Scientist: Our starting design is a 70-residue minibinder against the ribosomal-processing cysteine protease Prp of Lentilactobacillus parabuchneri. How does it sit?

Target: MIQIQVNRTRKTTTIRLWGHSGLASYGHDIVCSAISIMMAQLRDYLSCAEAKDDGSEVSIVAKNLDTGDERLIEAFIGTALQVEAQYPKNVKVVIVHDG

Starting binder: SKEERETRRKEHAKHVIKFLEQLAKENPEFKEEAEELKKEARKINEDNIVEFVVKLNAFIAKVLLKPKES

Colleague: Every structure and binding outcome here is a prediction from a modeled interface, not a measurement. The binder's first helix runs along target Ile30, Ile37, Gln41 and Tyr45, with Phe19 against Ser33, Ala34 and Ile37. Its third helix stretches from target Tyr45 and Leu72 to Tyr87, with Glu51 forming a salt bridge to target Arg71.

Scientist: The first trial is Leu56→Ile, in the third helix. Does predicted binding improve?

Colleague: No, it is on a par. Leucine grazes target Gln41, and isoleucine grazes Gln41 and Ile37. Binder Ile60 picks up target Ala34 and Met38, but to no clear benefit, so Leu56 stays.

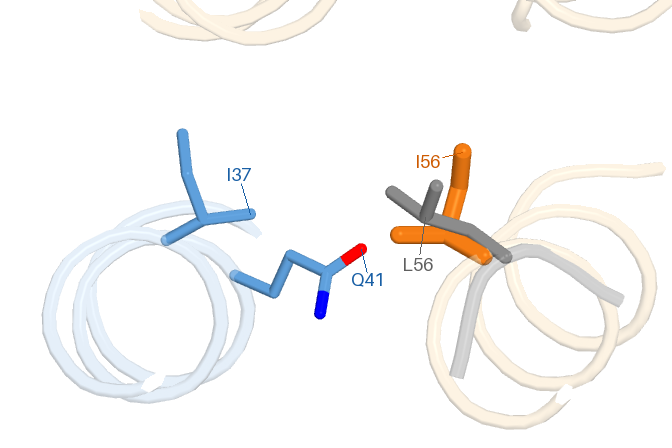
Leu56→Ile near target Ile37 and Gln41, with the old side chain gray, the new one orange and target residues blue. Here and below, any dashes link polar atoms that lie close in one sampled model; the discussion ignores those that don't recur across predictions.

Scientist: Is Ile49→Lys, in the same helix, an upgrade or a downgrade?

Colleague: A predicted upgrade. Isoleucine only rests against target Tyr45, while lysine also hydrogen-bonds to its backbone. A long chain with a polar tip can do both jobs, which probably explains the gain. This becomes the best design so far.

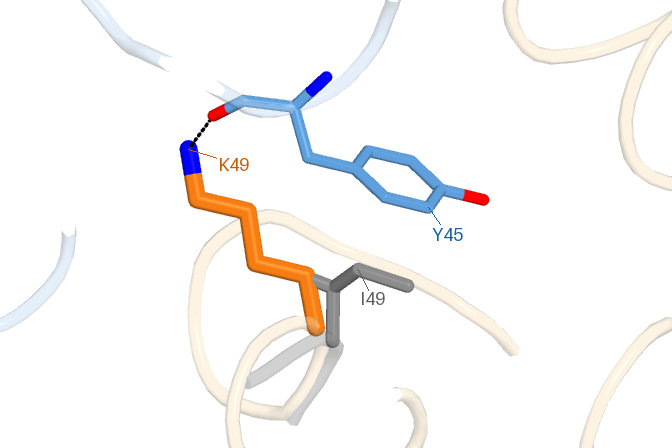
Ile49→Lys beside target Tyr45.

Scientist: True or false: Lys49→Asn + Ile60→Ala + Lys66→Gly weakens predicted binding.

Colleague: True, severely, and all three are dropped. No reliable bound arrangement emerges, so I can only infer why. Asparagine may be too short to reach target Tyr45, and alanine may give up Ile60's light contact with target Ala34, Met38 and Thr79. Lys66 has no lasting contact, but glycine can loosen a helix.

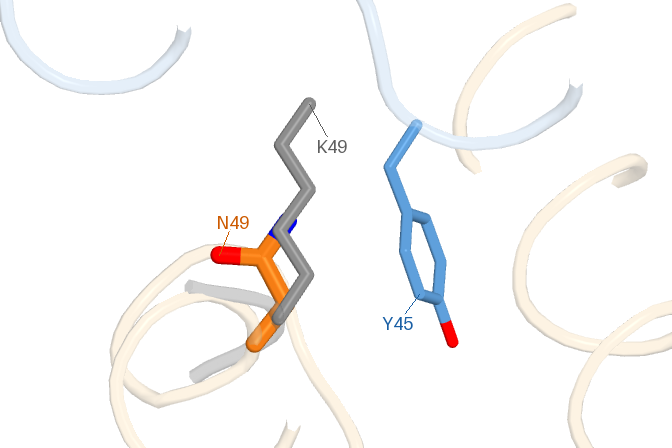
Lys49→Asn with target Tyr45.

Scientist: Does Arg9→Tyr + Leu56→Val improve on the best design so far?

Colleague: Yes, predicted binding improves, and both carry forward. In the first helix, Arg9 now only brushes target Tyr45, whereas tyrosine lies against it. Val56 stays marginal, near target Gln41, and binder Arg8 gains a hydrogen bond to the backbone of target Asp44. The aromatic contact is a plausible cause, though the mutations arrive together.

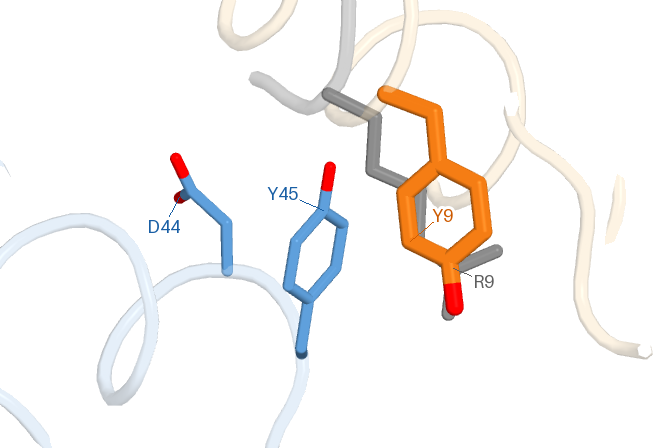
Arg9→Tyr near target Asp44 and Tyr45.

Scientist: Upgrade or downgrade for Glu26→Ile + Val53→Leu + Asn57→Thr?

Colleague: A large predicted downgrade, so none is kept. Ile26 gains contact with target Ile30, and Leu53 meets the same target residues as valine: Gln41, Tyr45 and Leu72. Thr57 keeps asparagine's hydrogen bond to target Gln41 but loses the one to Ala75's backbone. Binder Lys49 and His12 also lose their bonds to target Tyr45 and Asp44, respectively. Leucine may crowd the third helix's seat, but no single mutation can be blamed.

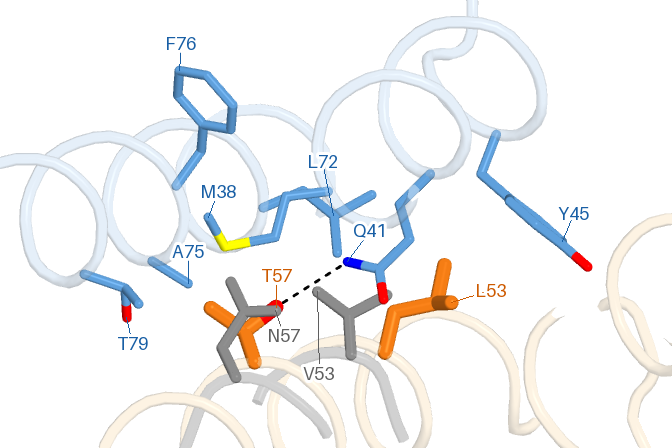
Asn57→Thr and Val53→Leu among target Gln41, Tyr45, Leu72, Ala75 and Thr79.

Scientist: True or false: with His12→Gln, in the first helix, the binder is expected to hold less well.

Colleague: False; it should hold about as well. Glutamine still lies against target Ala40, Asp44 and Tyr45, but lacks histidine's Gln41 contact and hydrogen bond to Asp44. Binder Tyr9 gains a backbone bond to target Tyr45, perhaps compensating. His12 stays.

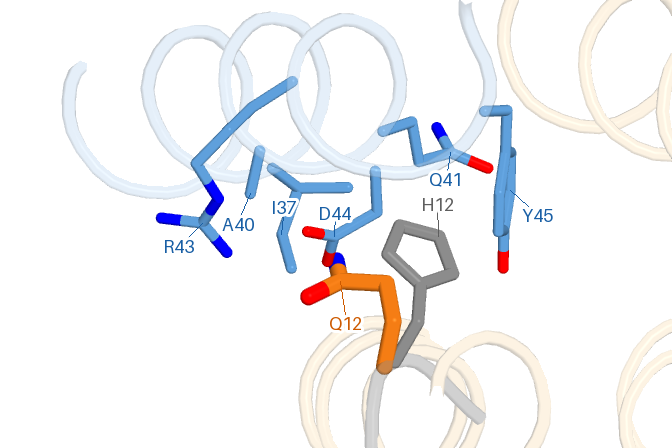
His12→Gln among target Ala40, Gln41, Asp44 and Tyr45.

Scientist: Does Val54→Glu, in the third helix, improve things?

Colleague: No, predicted binding is level. Valine hardly reaches target Arg71, and glutamate forms a salt bridge with it, but binder Glu51 loses its own. One charge pair seems simply to replace another, and Val54 remains.

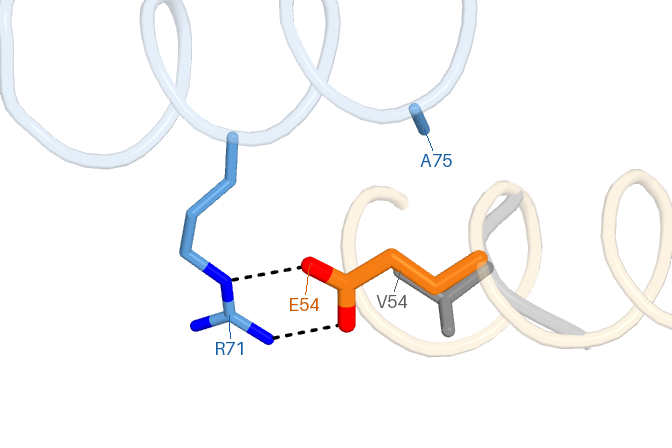
Val54→Glu near target Arg71 and Ala75.

Scientist: Is Gln22→His + Leu64→Tyr an upgrade or a downgrade?

Colleague: A steep predicted downgrade, and both are discarded. His22 touches target Ile30 as glutamine does. Leu64 nestles against target Ile30 and Val83, with a backbone hydrogen bond to Tyr87. Tyrosine loses that bond while adding contact with Val31 and Ala34 and bonding to the Ile30 and Val31 backbones. The extra contacts don't explain the decline; perhaps the ring is too bulky here.

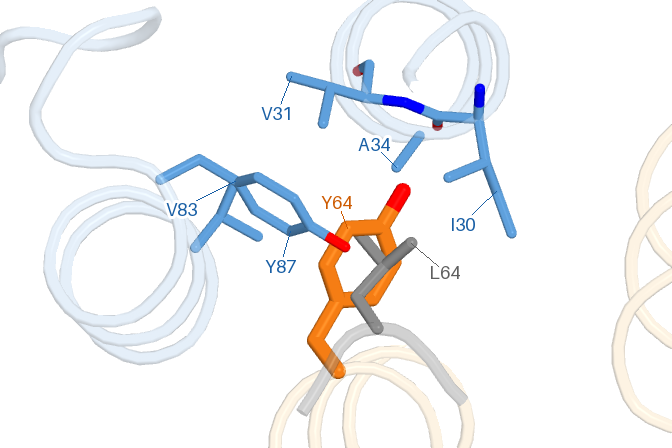
Leu64→Tyr among target Ile30, Val31, Ala34, Val83 and Tyr87.

Scientist: True or false: His12→Gln + Gln22→Arg + Val53→Ala leaves predicted binding weaker.

Colleague: False; it is stronger, and all three join the best design so far. Gln12 now hydrogen-bonds to target Asp44, Tyr45 and the Ala40 backbone. Arg22 keeps target Ile30, reaches Asp29 and bonds to Ser33. Ala53 gives up target Gln41 and Leu72 but keeps Tyr45, while binder Asn57 trades its bonds to target Gln41 and Ala75 for one to Thr79. Since Gln12 alone is neutral, the gain probably needs arginine's reach, alanine's smaller size, or both.

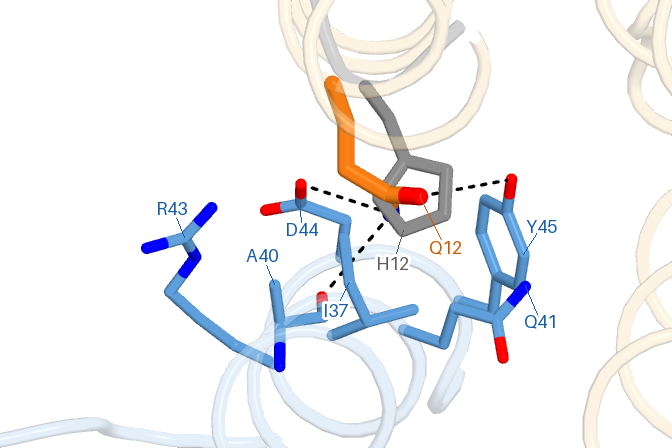
His12→Gln with target Ala40, Gln41, Asp44 and Tyr45.

Scientist: Does Val16→Ile, in the first helix, bring an improvement?

Colleague: No, the prediction is much the same. Both sit against target Ile37, and isoleucine also reaches Gln41. Valine apparently covers this hydrophobic spot well enough, and it stays.

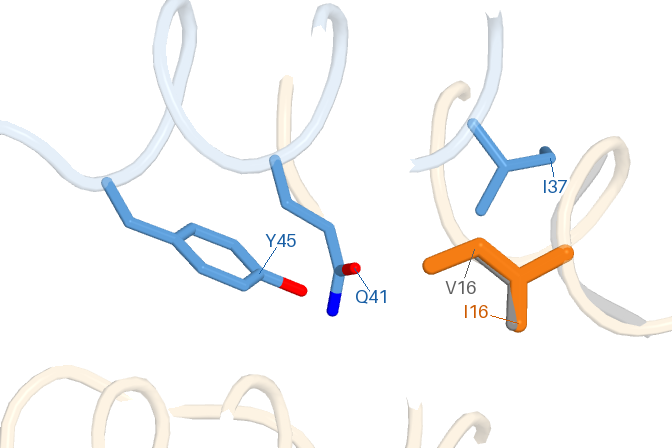
Val16→Ile near target Ile37, Gln41 and Tyr45.

Scientist: Upgrade or downgrade for Lys68→Ala, near the binder's end?

Colleague: Neither; a predicted sideways move. Neither side chain holds the target consistently in this design. New contacts from binder Glu26 to target Tyr26 and binder Ala61 to target Gln82 bring no clear gain, so Lys68 remains.

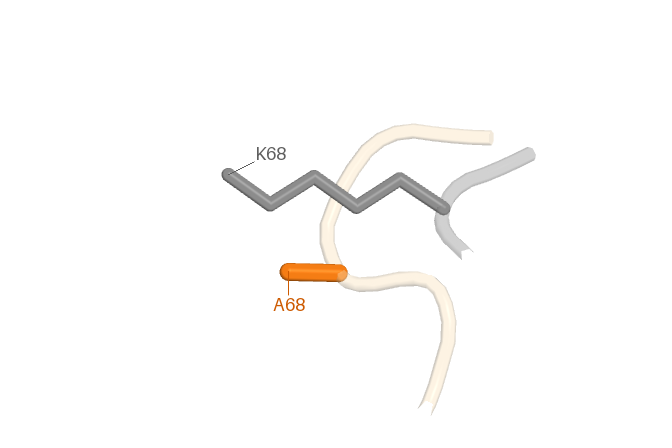
Lys68→Ala, with the old binder laid onto the new pose and no target residue close enough to draw.

Scientist: True or false: Glu26→Asp + Asn27→Phe lowers predicted affinity.

Colleague: False; it is about equal, and neither is adopted. Either acid only skims target Ile30, and loop position 27 stays off the target, leaving the new ring without a partner. Binder Arg22 gains a bond to target His28's backbone, with no evident effect.

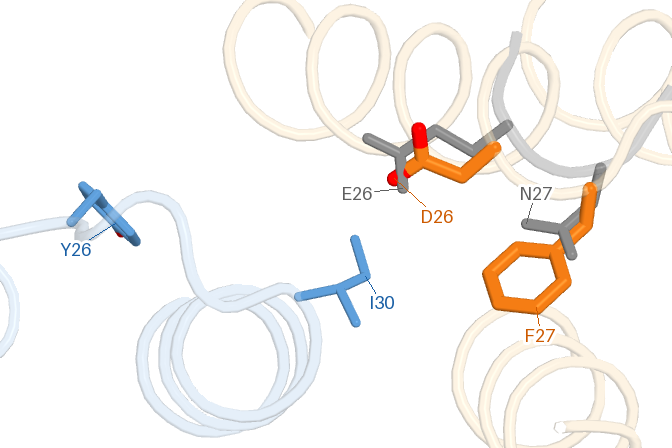
Glu26→Asp and Asn27→Phe with target Tyr26 and Ile30.

Scientist: Does Phe19→Ser + Lys66→His improve binding?

Colleague: No, predicted binding falls sharply, so both go. Phenylalanine covers target Ile30, Ser33, Ala34 and Ile37, while serine just grazes Ser33 and Ile37. Binder Arg22 also loses target Ile30. Position 66 gives up only a faint touch on target Gln86, so uncovering that largely hydrophobic patch is the likelier cause.

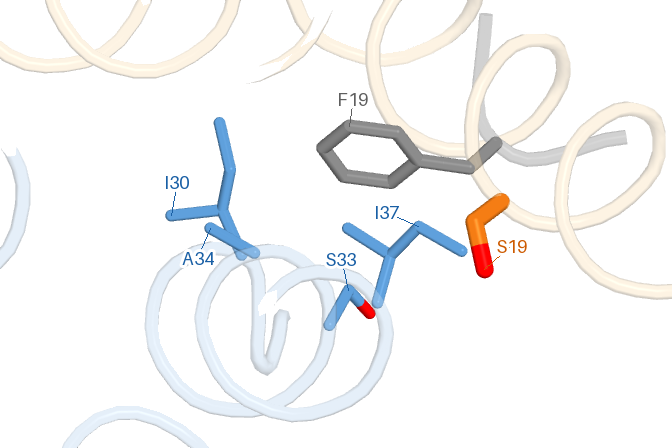
Phe19→Ser against target Ile30, Ser33, Ala34 and Ile37.

Scientist: Is Tyr9→Asn + Glu26→Asp an upgrade or a downgrade?

Colleague: A predicted downgrade, and it isn't kept. Asparagine only brushes target Asp44 and Tyr45, where tyrosine lies firmly against Tyr45. Asp26 drifts off target Ile30, and binder Asn57 loses its bond to target Thr79. Asp26 is tolerated alongside Phe27, so I suspect the missing ring.

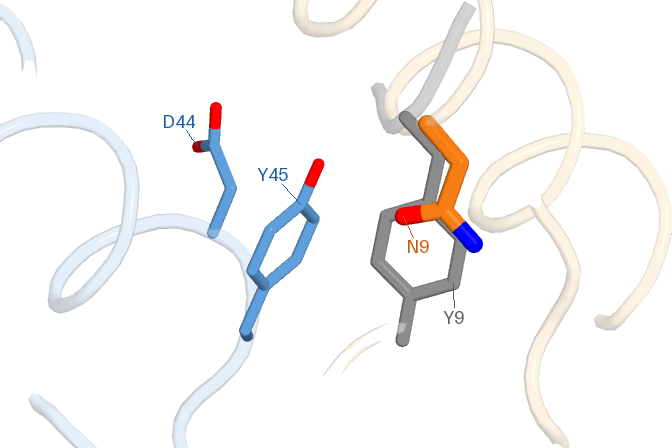
Tyr9→Asn near target Asp44 and Tyr45.

Scientist: True or false: with Pro67→Leu, late in the third helix, predicted binding suffers.

Colleague: False; it improves, making this the best design so far. Proline has no regular contact, and leucine only skims target Tyr87. However, binder Leu64 gains target Val83 and Tyr87, and binder Lys68 gains Gln86, though binder Leu65 loses Gln82. Proline disrupts helical hydrogen bonding, so replacing it may help its neighbors settle onto the target.

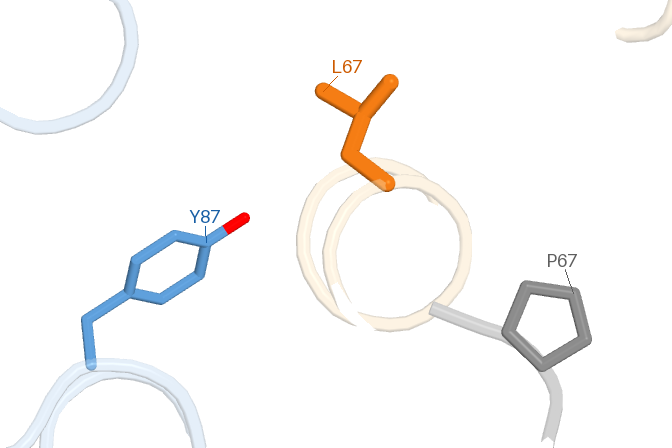
Pro67→Leu near target Tyr87, with the old binder laid onto the new pose.

Scientist: Does Glu51→Arg + Leu65→Ala + Lys68→Arg improve on that?

Colleague: No, predicted binding is comparable, so they are left out. Arg51 loses the salt bridge to target Arg71. Ala65 still touches target Gln86, and Arg68 matches lysine, bonding to Gln86's backbone and lying against Gln86 and Tyr87. The bridge looks dispensable, at least in this combination.

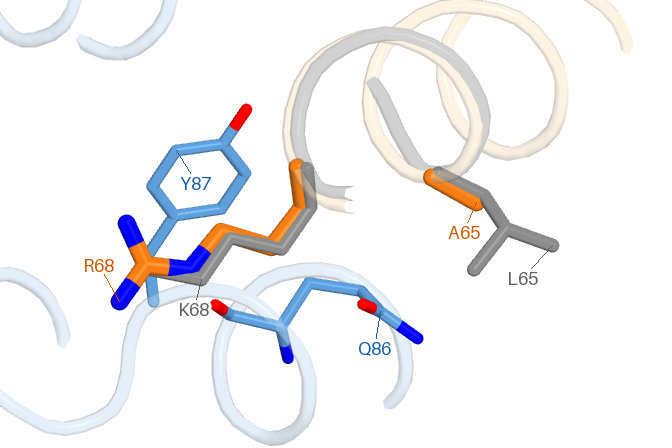
Lys68→Arg and Leu65→Ala beside target Gln86 and Tyr87.

Scientist: Which design is best overall?

Colleague: The one carrying Arg9→Tyr + His12→Gln + Gln22→Arg + Ile49→Lys + Val53→Ala + Leu56→Val + Pro67→Leu. It is predicted to bind far better than the start, with a confidently modeled interface.

Final binder: SKEERETRYKEQAKHVIKFLERLAKENPEFKEEAEELKKEARKINEDNKVEFAVKVNAFIAKVLLKLKES

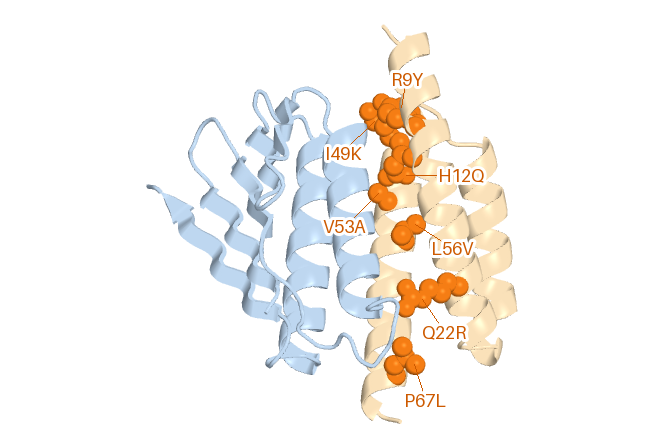
The final complex, with the target pale blue, the binder pale orange and side chains that differ from the start as orange spheres.

Scientist: So what does this target want from a binder?

Colleague: The predictions favor hydrophobic cover for target Ile30, Ala34 and Ile37, from an aromatic ring at binder position 19 and valine or isoleucine at 16. Around target Tyr45, they favor a ring at binder position 9 and a lysine at 49 that reaches the backbone.

Along the rest of the binder, the favored set is Gln12 near target Asp44, Arg22 bonding to Ser33, a small residue at 53, Asn57 at Thr79, Ile60 on Ala34 and Met38, and Leu64 against Ile30, Val83 and Tyr87. Several of these are tested only in combination, so their individual worth is uncertain.

The predictions argue against proline at binder position 67 and, more tentatively, against small polar residues at 9, 19 or 49 and extra bulk at 53 or 64. Adding an acid near target Arg71 or a ring at binder position 27 brings no predicted gain.